# Editing a minibinder against a Plasmodiidae high mobility group protein

The starting design is a three-helix minibinder of 66 residues, set against a high mobility group protein from Plasmodiidae, possibly just one domain of it. All structures and binding effects described here come from computation, not experiment.

Target sequence: MYIYYILSSVLYMSSYIFYEFVSKQIDKMATKTQKKVIKKQNKKKKKDPLAPKRALSAYMFYVKDKRLEIIQERPELAKEVAQVGKLIGEAWGQLTPAQKAPYEKKAELDKVRYSKEIEEYRKTKE

Starting design: DDEALERIEEYATILVGAAVRNDKDVVEEVKEWIEDLREEYDDPDIDELADELLELAEEIERRFAQ

Co-folded model of the target and the binder:
Amino acid sequence: MYIYYILSSVLYMSSYIFYEFVSKQIDKMATKTQKKVIKKQNKKKKKDPLAPKRALSAYMFYVKDKRLEIIQERPELAKEVAQVGKLIGEAWGQLTPAQKAPYEKKAELDKVRYSKEIEEYRKTKE
Amino acid sequence: DDEALERIEEYATILVGAAVRNDKDVVEEVKEWIEDLREEYDDPDIDELADELLELAEEIERRFAQ
Repeated sequence: MYIYYILSSVLYMSSYIFYEFVSKQIDKMATKTQKKVIKKQNKKKKKDPLAPKRALSAYMFYVKDKRLEIIQERPELAKEVAQVGKLIGEAWGQLTPAQKAPYEKKAELDKVRYSKEIEEYRKTKE
Repeated sequence: DDEALERIEEYATILVGAAVRNDKDVVEEVKEWIEDLREEYDDPDIDELADELLELAEEIERRFAQ
């Protein structure tokens, strides 16, 4: 009984310290990104704007959905990249396989979309 | 409004989640997405941000191994 309690406490503290390190680095990067957005006269130009977008994974579809849900419920988190990332990661980890299935379906359909678009794109390169 | 910078922020969001869960597979996948992004834009600002995210991803991976 005591061993489980002690072990859980140590694992929690270790994860918290690592999360604080990662969170600090991400927040620094988010600030740098915001400064680059302010320079919008030098908007980033895609090398080939006709190239198809990469197929998204199930987790990416979940991140997109869950981020919107979090910000709608808690608008003060809109700029808190690290905190939002933590919330989404914890939520994904708690999903059952049945709860992940809709996102896996979206990812499978997106692979089909990408395969079709990349084939068409290759024809325009000839 | 800038698609490339929005993707950088999304990838950062994903890296934090992966670090919290110790999910090596997600970290590796994000590194591939970051490399794709910087090749799509050929832009020094994107390249700099991509390098910073990749260094962070590698630090996270080192923590998983150690």

The binder's first helix lies between the target's helices, touching Ile26, Tyr59, Met60 and Gly85. Its second helix and the following loop meet the target's basic stretch from Lys44 to Arg54. Its third helix follows the target from Phe18 to Lys36. Each mutant is compared with the running best, initially this design.

## Trp2 and Phe13

Bearing tryptophan in place of Asp2 and phenylalanine in place of Thr13, the binder is predicted to bind far less strongly. Asp2, in the opening loop, touches the target's Lys44, while Thr13, on the first helix, rests against the target's Val84 and Gly85. The mutant cannot be placed reliably, so its contacts are unknown. A rigid ring at position 13 might crowd the target, but either edit could be responsible.

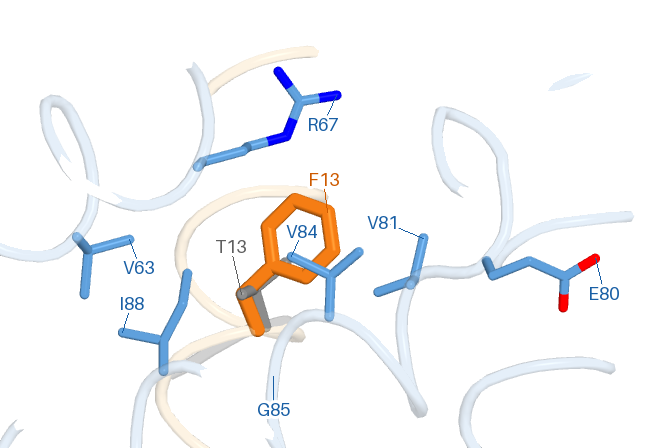
Phenylalanine in place of Thr13, overlaid on the earlier pose near the target's Val84 and Gly85, with the old side chain gray, the new one orange and target residues blue. The close-ups each come from a single predicted structure, whose polar contacts are dashed; some don't hold up in repeat predictions, and the text doesn't count them.

## Ile52 and Leu60

Isoleucine in place of Glu52, with leucine in place of Ile60, is expected to lower affinity. On the third helix, Glu52 forms a salt bridge with the target's Lys32, and Ile60 sits against the target's Phe18 and Val22. In the mutant, Ile52 meets the target's Ile3 and Phe21 instead, and Leu60 only grazes its Ile17. The changed partners suggest a rearranged interface that fits less well.

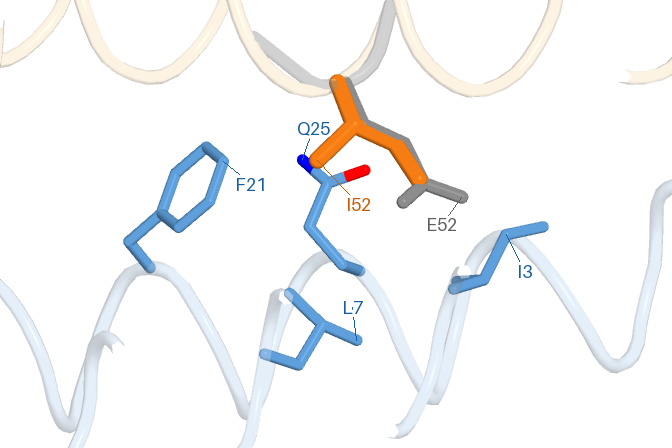
Isoleucine in place of Glu52 near the target's Ile3 and Phe21, with the old binder overlaid on the new pose.

## Met13 and Asn29

For methionine in place of Thr13 and asparagine in place of Glu29, the computed effect on binding is neutral. The flexible methionine keeps the target's Val84 and Gly85 and also reaches its Arg67 and Val81, without evident benefit. On the second helix, Asn29 gives up only a faint touch on the target's Ser57.

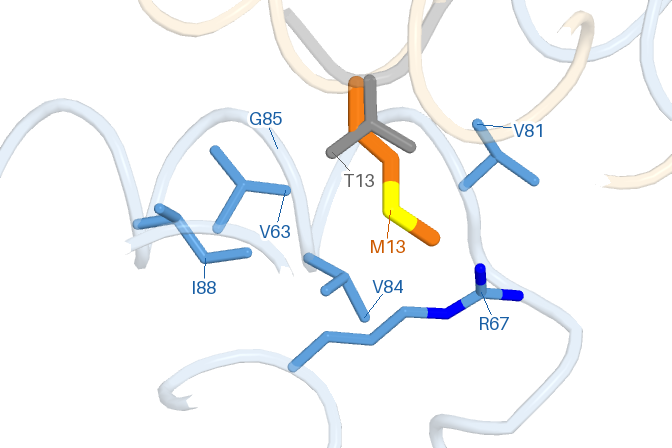
Methionine in place of Thr13 among the target's Arg67, Val81, Val84 and Gly85.

## Arg9 and Glu13

With arginine in place of Glu9 and glutamate in place of Thr13, the binder's predicted strength is about unchanged. Glu9, on the first helix, brushes the target's Arg67 and Val81, whereas Arg9 settles against Val81. Glu13 covers the same target residues as methionine and adds a salt bridge to Arg67. The cost of taking a charge out of water may offset that pairing.

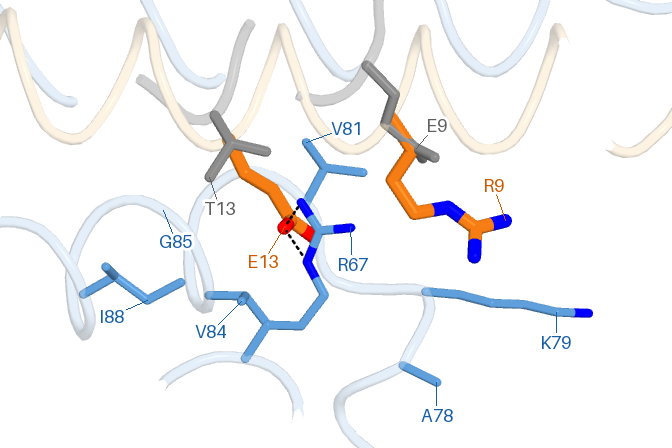
Arginine in place of Glu9 and glutamate in place of Thr13 near the target's Arg67, Val81 and Val84.

## Ser2 and Asn40

Serine in place of Asp2, with asparagine in place of Glu40, is expected to lower affinity sharply. Ser2 loses the contact with the target's Lys44. Glu40, ending the second helix, shares a backbone hydrogen bond with the target's Lys47, which Asn40 hardly reaches. The hold on the basic loop may be loosened, though these small changes do not fully explain so large a drop.

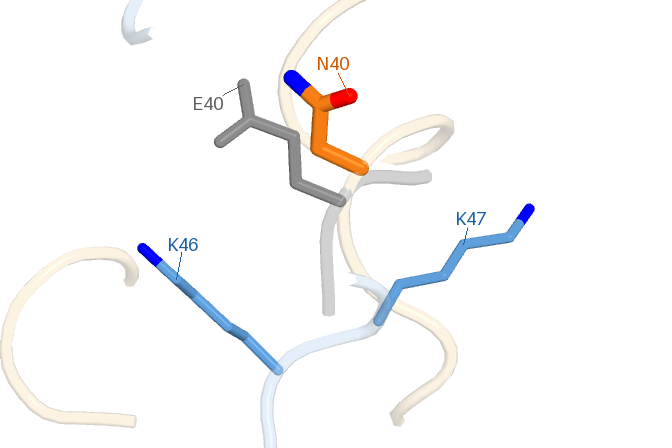
Asparagine in place of Glu40 beside the target's Lys46 and Lys47.

## Ala13 and Gln41

For alanine in place of Thr13 and glutamine in place of Tyr41, the prediction is unfavorable. The short alanine loses the target's Val84 and only skims its Val81 and Gly85. Tyr41, in a binder loop, lies along the target's Lys44, Lys45 and Lys46, while Gln41 finds no lasting partner. An aromatic ring suits lysine's long carbon chain, so lost packing at either site could explain the decline.

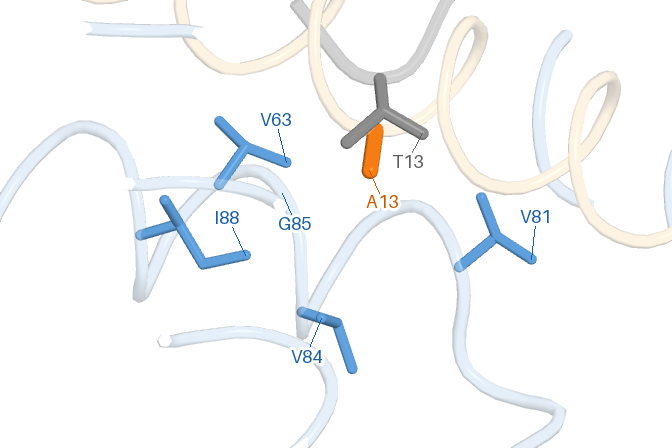
Alanine in place of Thr13 near the target's Val81, Val84 and Gly85.

## Asp5 and Asp52

Bearing aspartate in place of both Leu5 and Glu52, the binder is modelled as binding about as strongly. Leu5, on the first helix, contacts the target's Thr33 and Val37; Asp5 gives up Val37 but pairs with the target's Lys36 and Lys44. Asp52 keeps the bridge to the target's Lys32 and adds one to its Lys28. The binder's Glu48 loses its bridge to Lys36, and gains and losses appear to cancel.

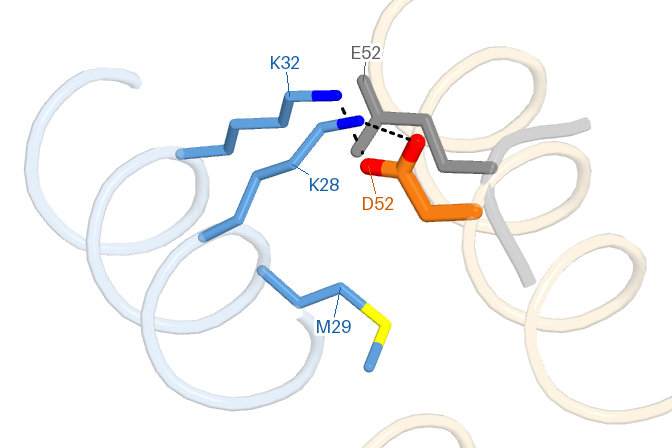
Aspartate in place of Glu52 beside the target's Lys28, Met29 and Lys32.

## Tyr33 and Gln59

Tyrosine in place of Trp33, with glutamine in place of Glu59, is expected to raise affinity. Trp33, on the second helix, lies against the target's Arg54, Ser57 and Met60. Tyr33 keeps Arg54 and Met60, adds the target's Leu56, and hydrogen-bonds to the backbone of its Ala55 and Ser57. A ring tipped with a hydroxyl suits a loop with available backbone groups. Gln59, on the third helix, touches the target's Phe21 as glutamate does, making tyrosine the likelier contributor, though it is not tested alone. Both edits carry forward into the running best.

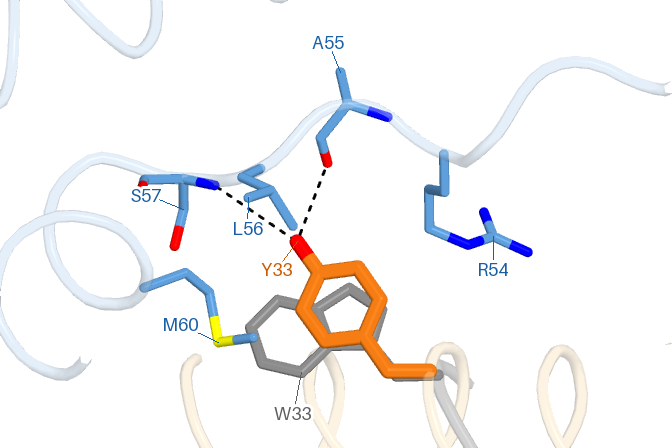
Tyrosine in place of Trp33 among the target's Arg54, Ala55, Leu56, Ser57 and Met60.

## Phe16 and Pro40

For phenylalanine in place of Val16 and proline in place of Glu40, the computed verdict is unfavorable. Val16, on the first helix, nestles among the target's Tyr19, Ile26, Ala82, Gly85 and Lys86. The larger ring gains the target's Val22 but loses Lys86. Pro40 keeps the backbone bond to the target's Lys47 but drops the salt bridge Glu40 makes with its Lys53 in the running best. The binder's Tyr33 also loses its bond to the target's Ser57, suggesting a disturbed fit.

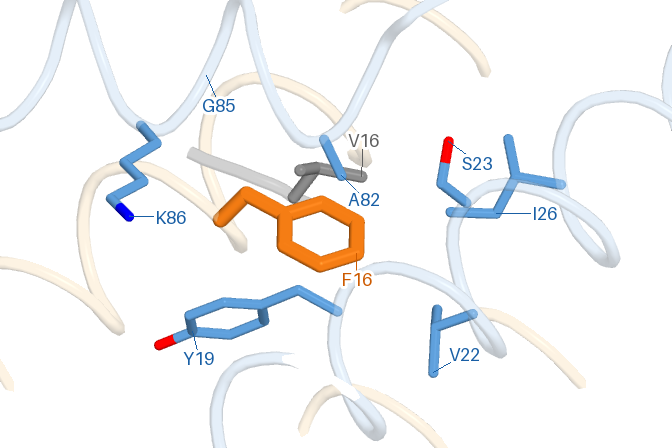
Phenylalanine in place of Val16 among the target's Tyr19, Val22, Ile26 and Gly85.

## Trp21 and Val33

With tryptophan in place of Arg21 and valine in place of Tyr33, the binder is predicted to bind less strongly. Arg21, ending the first helix, touches the target's Gly89 and Gly93 and hydrogen-bonds to the Gly89 backbone, but sits near the like charge of the target's Lys100. Trp21 retains only packing on Gly89. Val33 reaches just the target's Met60, and its loss of both ring and hydrogen bonds plausibly contributes.

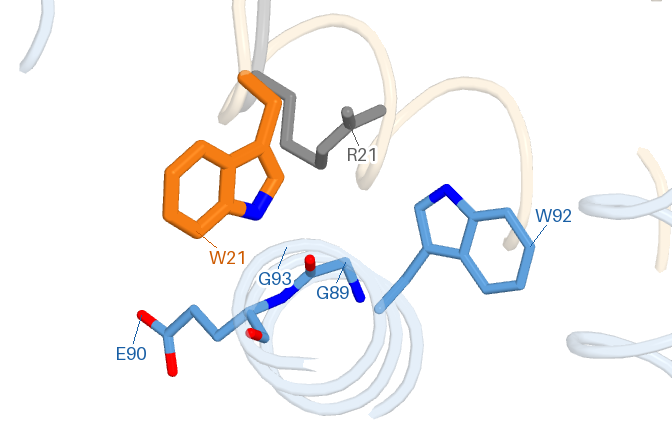
Tryptophan in place of Arg21 near the target's Gly89, Trp92 and Gly93.

## Leu1 and Ser6

Leucine in place of Asp1, with serine in place of Glu6, is expected to reduce affinity. Asp1, at the binder's tip, has no stable partner, and Leu1 merely brushes the target's Lys43. On the first helix, Ser6 loses a marginal contact with the target's Arg67. These contacts explain little, although removing two acids may weaken attraction to a basic target.

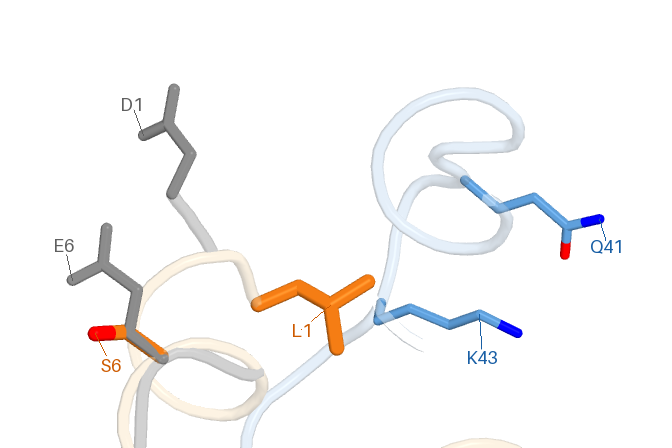
Leucine in place of Asp1 and serine in place of Glu6, with the target's Gln41 and Lys43 drawn and the old binder overlaid on the new pose.

## Tyr2 and Gln40

For tyrosine in place of Asp2 and glutamine in place of Glu40, the predicted effect is neutral. In the running best, Asp2 touches the target's Val37; tyrosine keeps this and adds the target's Lys40. Gln40 preserves the backbone bond to the target's Lys47 but loses the bridge to its Lys53, so that bridge seems dispensable here.

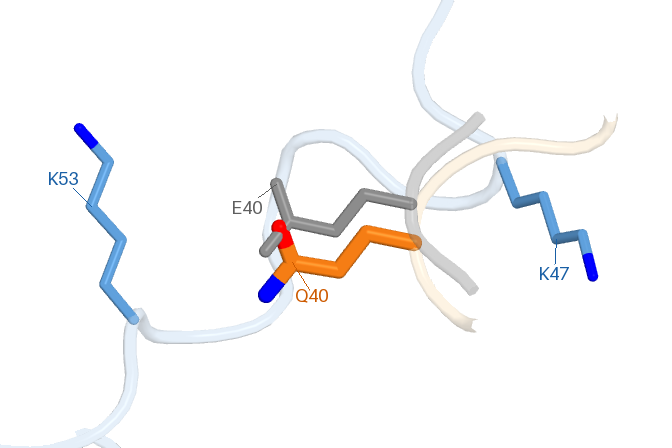
Glutamine in place of Glu40 near the target's Lys47 and Lys53.

## Ile21 and Phe63

Bearing isoleucine in place of Arg21 and phenylalanine in place of Arg63, the binder has much the same computed strength. Ile21 touches only the target's Gly89, shedding both the hydrogen bond and the nearby like charge. On the third helix, Phe63 stays against the target's Phe18 and trades arginine's hydrogen bond to the target's Ser15 for packing. Neither arginine appears essential.

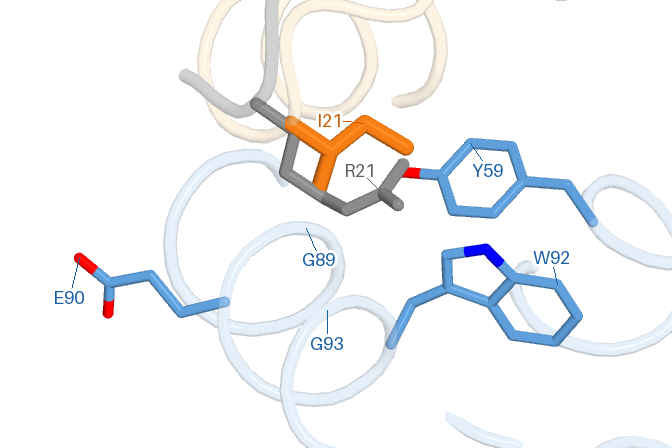
Isoleucine in place of Arg21 near the target's Tyr59, Gly89 and Trp92.

## Ile26 and His63

Isoleucine in place of Val26, with histidine in place of Arg63, is expected to leave affinity intact. On the second helix, Ile26 meets the target's Tyr59 just as valine does. His63 loses the bond to the target's Ser15 but keeps its Phe18, the partner common to every side chain tried here.

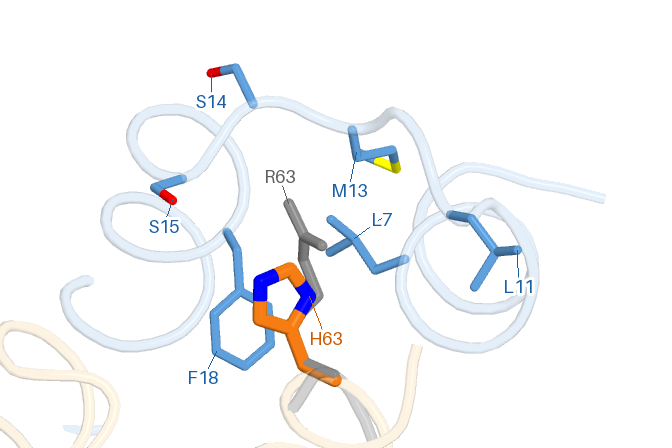
Histidine in place of Arg63 beside the target's Ser15 and Phe18.

## Tyr21 and Gln39

For tyrosine in place of Arg21 and glutamine in place of Glu39, the modelled effect is unfavorable. Like tryptophan, Tyr21 touches only the target's Gly89 and forfeits the hydrogen bond. Position 39, on the second helix, grazes the target's Lys47 before and after. Since isoleucine makes the same contact as tyrosine without evident harm, contacts alone do not explain the drop; ring bulk or the lost acid may matter.

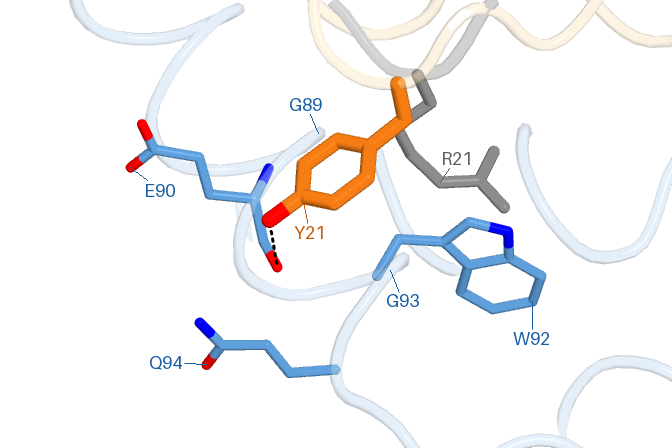
Tyrosine in place of Arg21 near the target's Gly89, Trp92 and Gly93.

## Leu2 and Leu21

With leucine in place of both Asp2 and Arg21, the binder is predicted to bind more strongly. Leu2 leaves the target's Val37 and scarcely touches its Lys64. Leu21 gives up arginine's hydrogen bond, escapes the like charge of the target's Lys100, and packs against its Tyr59, Gly89 and Trp92. No other residue tried there reaches those two rings, so leucine's shape and nonpolar surface probably account for the gain, though the edits are not separated. Both carry forward.

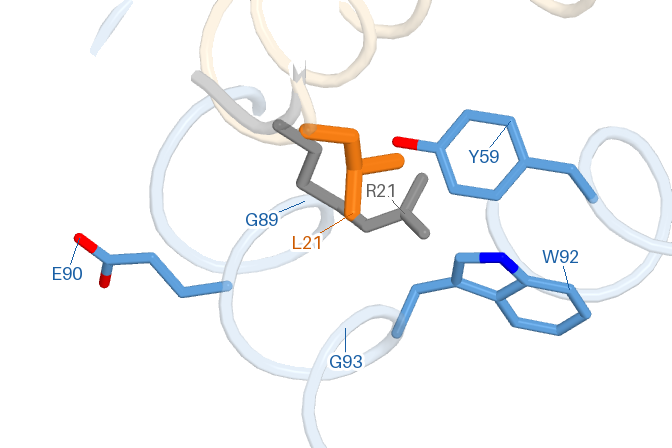
Leucine in place of Arg21 against the target's Tyr59, Gly89 and Trp92.

## The resulting design

The overall best carries Leu2, Leu21, Tyr33 and Gln59. It is predicted to bind far more strongly than the start, with a confidently modelled interface.

Final design: DLEALERIEEYATILVGAAVLNDKDVVEEVKEYIEDLREEYDDPDIDELADELLELAEQIERRFAQ

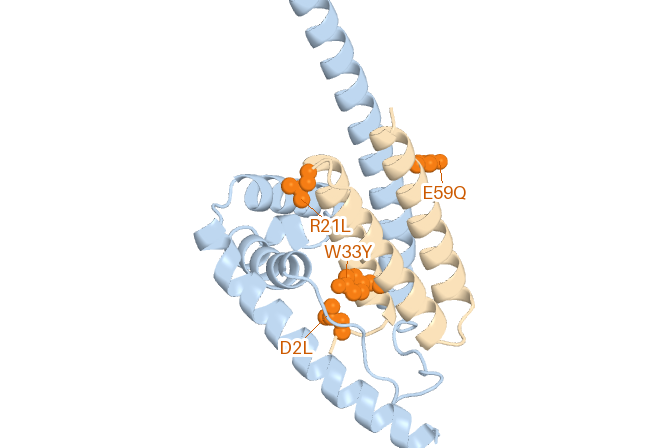
The final complex, with the target pale blue, the binder pale orange and side chains that differ from the start as orange spheres.

## What this target wants

The predictions favor a compact, largely nonpolar face on the binder's first helix: Ile14 against the target's Tyr59, Met60 and Val63, valine at 16, and leucine at 21 reaching the target's Tyr59 and Trp92. Position 13 accepts threonine or a flexible longer chain. On the third helix, Leu49, Leu53, Leu56 and Ile60 cover the target's nonpolar strip from Phe18 to Met29.

Along the target's basic stretches, the predictions favor tyrosine at binder position 33 for packing and backbone hydrogen bonds, the ring of Tyr41, and a preserved backbone bond from position 40 to the target's Lys47. Acids at binder positions 32, 36, 45 and 52 complement the target's Arg54, Lys36 and Lys32, but additional salt bridges bring no clear predicted gain.

The choices to avoid are aromatic rings at binder positions 13, 16 and 21, small side chains at 13 and 33, and isoleucine at 52 together with leucine at 60. Because every mutant pairs two edits, these single-position preferences remain inferences.